User: What surface does this minibinder cover on its target, the heme-degrading monooxygenase IsdG?

Target: MSVVKINAISVPEGAGPELEKRFAARKHAVDQEPGFEGFQLLRPTAGEDRYFVVTTWASEEDFQRWRDGRMPAAHAAEQGGRPAPVATGADLLEFEVVDLG

Starting binder: SLEEQARRVLIRLIFLKGVLTVEDLIKKMEKAGASKEFWKAMLEAVKKLFPKDEVEIYKEKLKKIEQ

Predicted structure:
């Protein structure tokens, strides 16, 4: 079952065009990850003022493998310590795609 | 490699945690207590993913850490 993960970004006034340019340059950055189905950047128009970075995955397991593809203690390699900073719980909006037949 | 690991971390920060500028990245890495080696390894990813003026900001931060 496909899943959708949305990172809602508060963007400083006037910074939208630069954010859009940067995401255009990065649109293929995740393409090689197993189960990745695509990415959209949503510009707010009404009812919401944040940008949404939307990623779609073939399954929750595929997303979690990418999210938790933690490098074994890369910055604390001596200790096998905590993962890179990204491994902390994300403040994401998370959805399953309902098959409406 | 540590550089590949850093690149993957940066991509996740951009897509999942709202990192917009190199200063956002710096704050996240400071909070995480990133090692000097990880700070060095991140430079190549920053060069690839951020504008030149922000790369220079990161390089200046790296110089302070290496002191």
């Amino acid at each position: 079952m496909s899943v959708v993960k949305i990172n809602a970004i508060s963007v400083p006034e006037g910074a939208g065009p630069e954010l859009e340019k940067r995401f255009a340059a990065r649109k293929h950055a995740v393409d090689q990850e197993p189960g990745f189905e695509g990415f959209q950047l949503l510009r707010p128009t009404a009812g919401e003022d944040r940008y949404f970075v939307v990623t779609t995955w073939a399954s929750e397991e595929d997303f979690q493998r990418w999210r938790d593809g933690r490098m074994p203690a890369a910055h604390a390699a001596e200790q096998g310590g905590r993962p890179a900073p990204v491994a902390t719980g994300a403040d994401l909006l998370e959805f399953e795609v309902v098959d409406l037949g | 490699s540590l550089e590949e690991q850093a690149r993957r971390v940066l991509i996740r920060l951009i897509f999942l945690k709202g990192v917009l500028t190199v200063e956002d990245l710096i704050k996240k890495m400071e909070k995480a207590g990133a090692s000097k080696e990880f700070w060095k390894a991140m430079l190549e990813a920053v060069k690839k993913l951020f504008p030149k003026d922000e790369v220079e900001i990161y390089k200046e931060k790296l110089k302070k850490i290496e002191q």

Advisor: It covers a hydrophobic pocket formed by strands and helices, along with a rim of arginines and loop residues. The binder's first helix makes much of the contact. All structures and binding effects here are computed estimates, with no experiment to confirm them.

User: What happens with p.Gln5Asp in the binder's first helix and p.Lys17Ser in the loop after it?

Advisor: The pair is predicted to strengthen binding and becomes the reference, the design that carries forward for comparison. Asp5 keeps the glutamine's contact with target Met71. Ser17 gives up the lysine's contacts with target Gly89 and Ala90 and just grazes Asn7, while binder Arg12 loses target Gly69. These losses don't explain the gain.

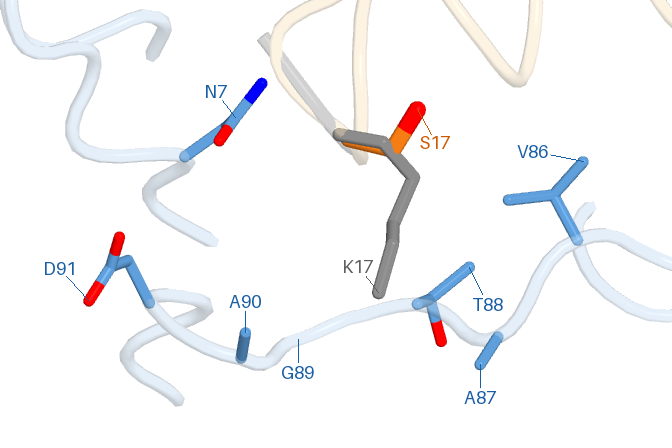
The p.Lys17Ser site, with the old side chain gray, the new one orange, and target residues including Asn7, Gly89 and Ala90 blue. Throughout, dashed lines are the polar contacts of just the one model drawn; a bond that most other predictions lack is treated as absent in the text.

User: And p.Gly33Ser, in the loop after the second helix?

Advisor: Predicted affinity is essentially unchanged, so the reference stays. Glycine and serine both only brush target Arg82, suggesting a peripheral position.

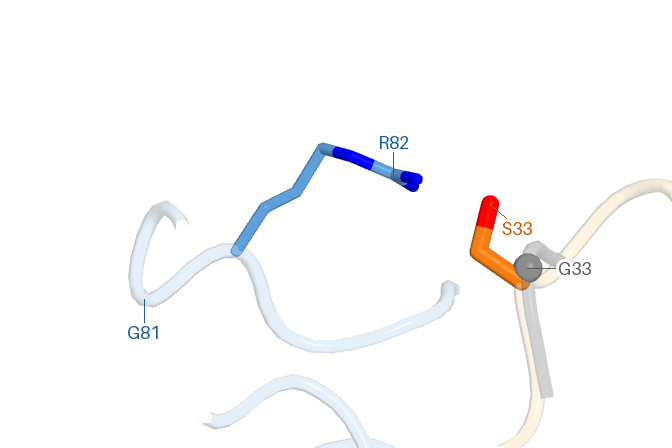
The p.Gly33Ser site with target Gly81 and Arg82.

User: What about p.Arg12Trp, p.Phe15Ser, p.Ala32Tyr and p.Phe38Met, across the first three helices?

Advisor: This candidate is predicted to bind far worse and has no reliable placement. In the reference, binder Arg12 hydrogen-bonds to the backbone of target Trp66, and Phe15 nestles among target Phe23, Val30, Phe39 and Val53. A small, polar serine would probably leave that pocket unfilled, though no mutation is isolated here.

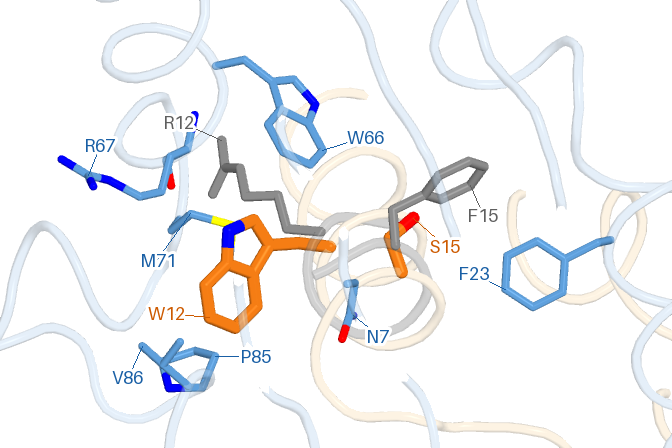
The p.Arg12Trp and p.Phe15Ser sites with target Asn7, Phe23, Trp66 and Arg67.

User: How does p.Ile11Leu fare with p.Glu54Arg, in the fourth helix?

Advisor: Predicted affinity decreases sharply, and the bound arrangement is uncertain. In the reference, Ile11 rests against target Ala29 and Glu54 forms a salt bridge with target Arg22. Leucine is a conservative replacement, whereas arginine would face a like charge, making it the likelier cause.

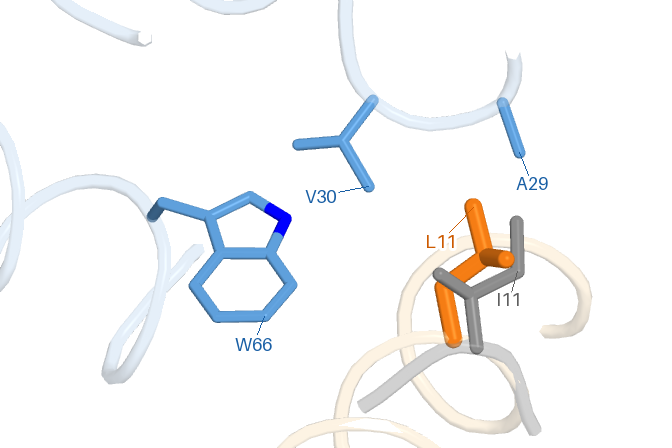
The p.Ile11Leu site with target Ala29, Val30 and Trp66.

User: What do p.Ile11Glu and p.Arg12Lys do in the first helix?

Advisor: They are predicted to weaken binding. Glu11 still touches target Ala29 but brings a negative charge near target Glu33. Lys12 preserves the arginine's contacts with target Trp66 and Arg67 and adds others, while binder Pro51 loses target Arg22. Repulsion between the glutamates may help outweigh the new contacts.

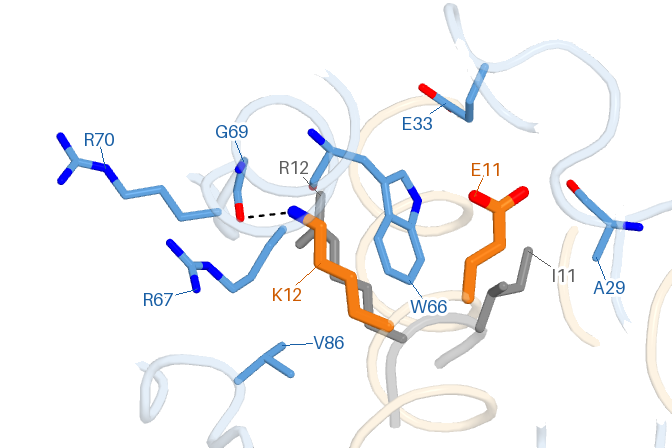
The p.Arg12Lys and p.Ile11Glu sites with target Ala29, Glu33, Trp66 and Arg67.

User: How about p.Asp5Pro, p.Ile14Lys, p.Ala32Ile and p.Leu49Asp?

Advisor: The candidate is predicted to bind much more weakly, with no dependable model of the complex. In the reference, Ile14 lies against target Phe23 and Arg26, and the backbone of Leu49, in the binder's third helix, hydrogen-bonds to that arginine. Charging these hydrophobic positions could be costly, and proline could distort the first helix, but the effects can't be separated.

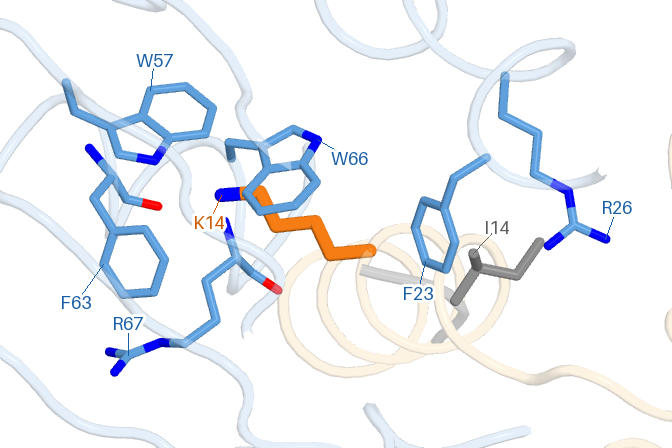
The p.Ile14Lys variant laid onto the reference's pose, with target Phe23 and Arg26.

User: What does p.Arg12Thr do alone?

Advisor: It is predicted to weaken binding greatly. Arg12 lies along target Trp66 and Arg67 and hydrogen-bonds to the Trp66 backbone, whereas the threonine version can't be placed with confidence. In this reference, the shorter, branched side chain apparently can't replace that support.

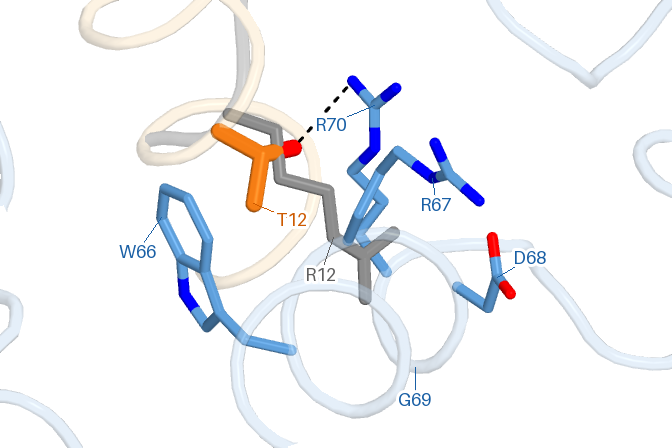
The p.Arg12Thr site with target Trp66, Arg67 and Gly69.

User: And p.Arg8Leu, p.Leu13Ile, p.Leu20Met and p.Glu54Gln together?

Advisor: Predicted affinity decreases steeply, and no trustworthy arrangement emerges. The mutations remove the charges that pair binder Arg8 with target Glu33 and binder Glu54 with target Arg22. That plausibly hurts, although replacing Leu20, a loop residue against target Leu19, or Leu13, which skims target Val86, may contribute.

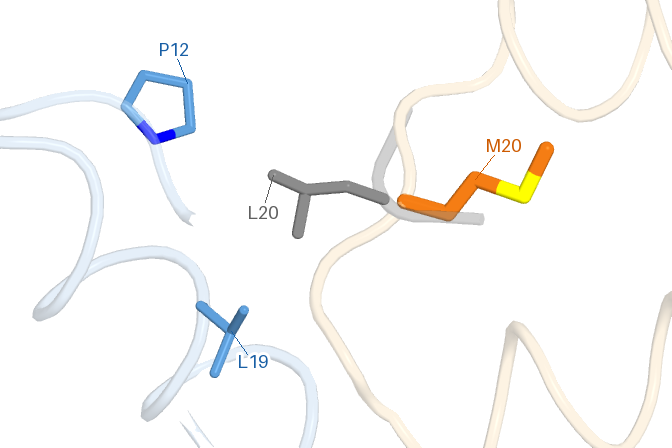
The p.Leu20Met variant laid onto the reference's pose, with target Pro12 and Leu19.

User: What about the neighboring mutations p.Arg12Gly and p.Leu13Val?

Advisor: This candidate is predicted to bind far worse, and its position on the target is unresolved. Glycine has no side chain to lay against target Trp66 and Arg67. Both new residues also favor helices less than the old ones, so the first helix may suffer.

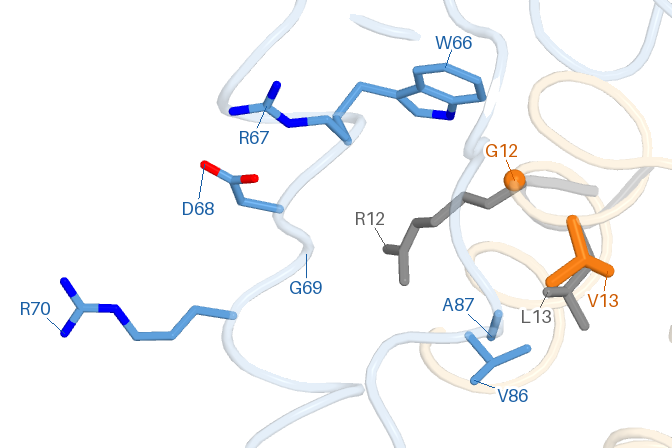
The p.Arg12Gly and p.Leu13Val sites with target Trp66, Arg67 and Val86.

User: How do p.Phe15Ile and p.Leu16Val fare at the end of that helix?

Advisor: They are predicted to weaken binding. Position 15 loses target Phe23, Val30, Phe39 and Val53, and position 16 loses target Phe63 and Arg67. Both new residues touch target Trp66 and hydrogen-bond through their backbones to target Asn7. They remain hydrophobic but seem too small to fill the pocket.

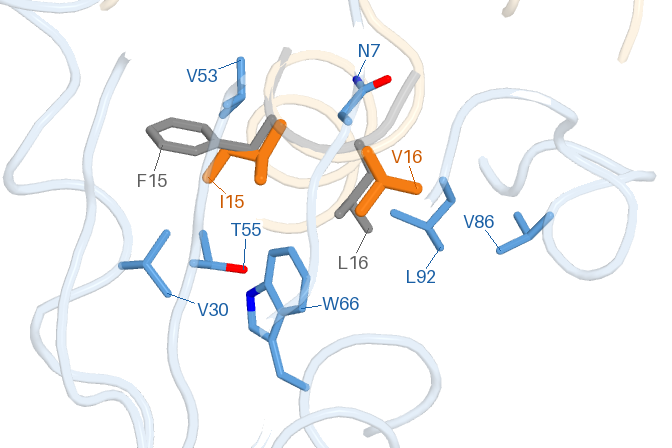
The p.Phe15Ile and p.Leu16Val sites with target Asn7, Val30, Val53 and Trp66.

User: What happens with p.Ile11Phe and p.Leu16Gly?

Advisor: Predicted affinity decreases greatly, leaving no credible placement. Glycine removes the side chain that meets target Phe63, Trp66 and Arg67, while phenylalanine may crowd the spot beside target Ala29. Either could be responsible.

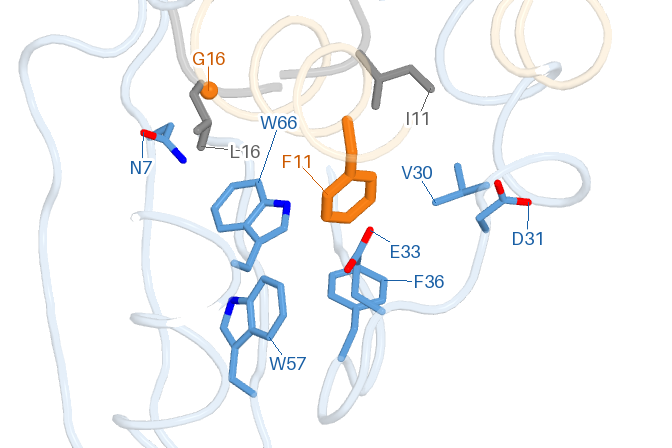
The p.Leu16Gly and p.Ile11Phe sites with target Asn7, Val30, Glu33 and Trp66.

User: And p.Gly33Tyr, back in the loop?

Advisor: It is predicted to bind about as well as the reference, which stays. A glancing contact with target Arg82 gives way to one with Ala77. As with serine, the added side chain seems to find little to hold.

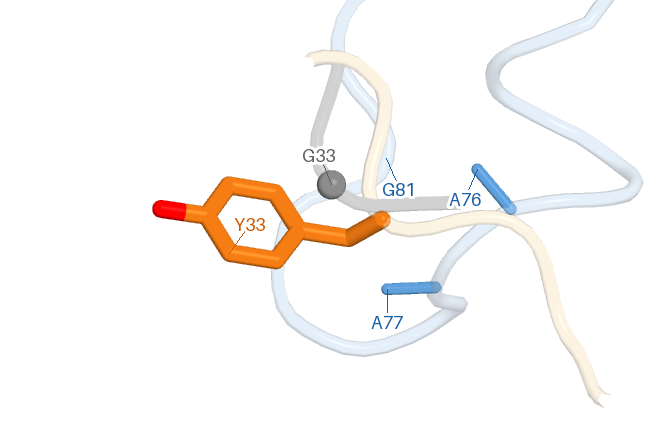
The p.Gly33Tyr site with target Ala76, Ala77 and Gly81.

User: What does p.Lys28Glu do in the second helix?

Advisor: Predicted affinity increases, and this candidate becomes the reference. Lys28 has no consistent target contact, but Glu28 rests against target Pro85. Binder Val9 and Leu13 also gain that proline, and Leu13 reaches target Ala87. The gain may come from a closer fit to this stretch, though no salt bridge explains why the negative charge helps.

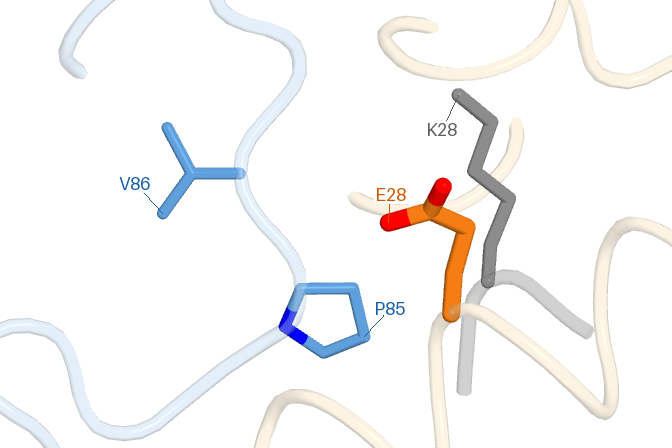
The p.Lys28Glu site with target Pro85 and Val86.

User: What about p.Ile11Leu and p.Arg12Thr with the loop mutations p.Leu20Gln and p.Ser35Glu?

Advisor: The candidate is predicted to bind more tightly, and all four mutations enter the reference. Leu11 keeps target Ala29. Thr12 lacks the arginine's hydrogen bond, by now to target Gly69, but touches target Trp66, Arg67 and Pro85. Gln20 trades target Ile9 for Leu19 and keeps its backbone bond to target Arg22, while Glu35 only grazes target Gly81.

The binder also shifts. Its Asp5 leaves target Met71 for a salt bridge with Arg82, its Arg7 bonds to the backbone of target Ala29, and its Arg8 moves from target Glu33 to Trp66. Threonine alone is damaging in the earlier reference, so its acceptance here probably depends on the accompanying mutations, Glu28 or the shifted fit. No single mutation can take the credit.

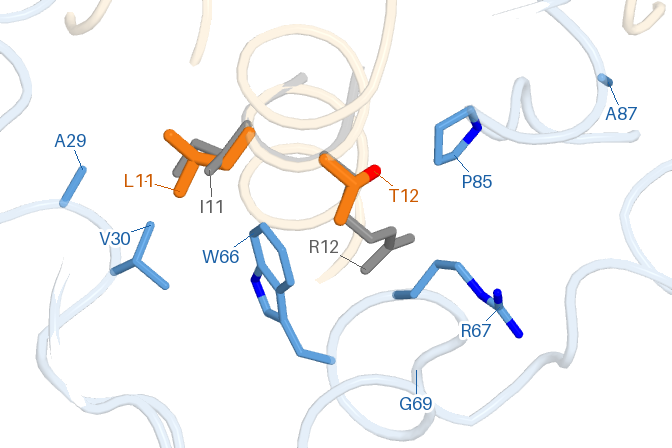
The p.Arg12Thr and p.Ile11Leu sites with target Ala29, Trp66, Arg67 and Pro85.

User: How do p.Leu13Ile and p.Ser17Asn compare?

Advisor: They are predicted to weaken binding, so neither is kept. Leu13 spans target Pro83, Ala84 and Pro85, while isoleucine retains only Pro83. Asn17 hydrogen-bonds to the target backbone at Ala84 and Val86 but loses the serine's contacts with target Asn7 and Thr88. Binder Glu28 also loses Thr88. The new bonds apparently don't repay the lost fit.

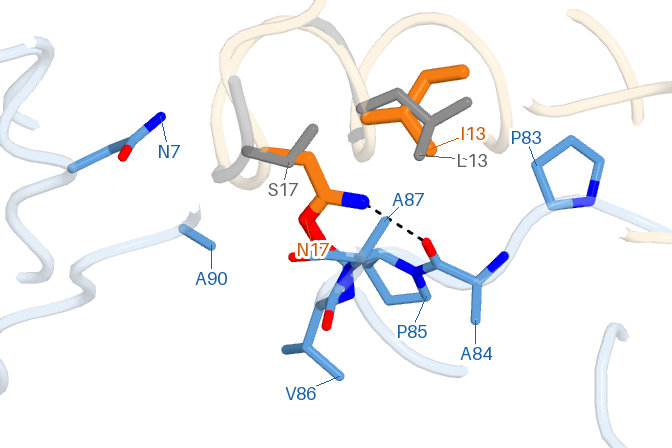
The p.Ser17Asn and p.Leu13Ile sites with target Asn7, Pro83, Ala84, Pro85 and Val86.

User: And p.Leu16Arg with p.Lys31Gly, in the second helix?

Advisor: This candidate is predicted to bind far worse. Arg16 keeps the leucine's contacts with target Phe63 and Arg67 but loses Trp66 and Pro85, and the binder shifts, separating its Asp5 from target Arg82. A positive charge probably suits this hydrophobic site beside Arg67 poorly. Gly31 also loses a faint contact with target Thr88 and may loosen its own helix.

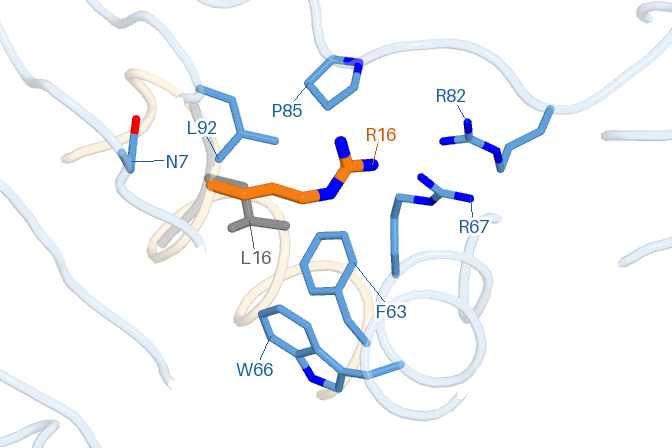
The p.Leu16Arg site with target Phe63, Trp66, Arg67, Arg82 and Pro85.

User: Which design is best overall?

Advisor: It carries p.Gln5Asp, p.Ile11Leu, p.Arg12Thr, p.Lys17Ser, p.Leu20Gln, p.Lys28Glu and p.Ser35Glu. It is predicted to bind far better than the starting binder, with a confidently modeled interface.

Its sequence is: SLEEDARRVLLTLIFLSGVQTVEDLIKEMEKAGAEKEFWKAMLEAVKKLFPKDEVEIYKEKLKKIEQ

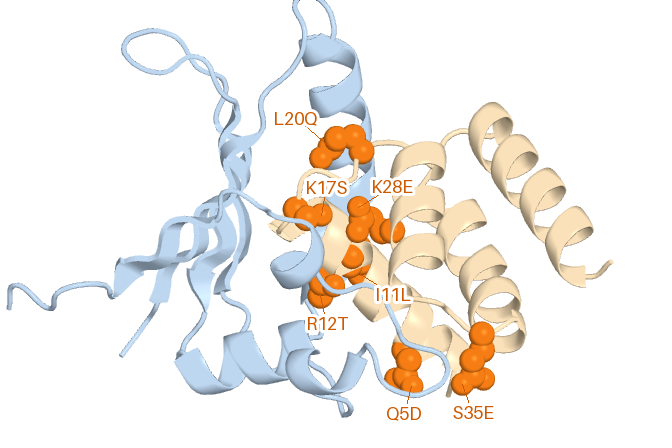
The whole final complex, with the target pale blue, the binder pale orange, and side chains that differ from the start as orange spheres.

User: What does this target want from a binder?

Advisor: The predictions favor a helix that fills the pocket with large hydrophobic side chains. Binder Phe15 sits among target Phe23, Val30, Phe39 and Val53, and binder Leu16 against target Phe63 and Trp66. Aliphatic residues at binder positions 11 and 14 flank them, while Leu13 covers the target from Pro83 to Pro85.

Around that core, they favor acidic binder residues facing target arginines, Glu54 to Arg22 and Asp5 to Arg82, along with glutamate over lysine at position 28. Binder position 12 needs to meet target Trp66 and Arg67, with the suitable side chain depending on context, whereas position 33 seems to matter little.

They disfavor shrinking or charging the core, placing like charges opposite target Glu33 or Arg22, and putting glycine or proline in the helices. Most of those lessons come from combined mutations, so they are inferences about each position.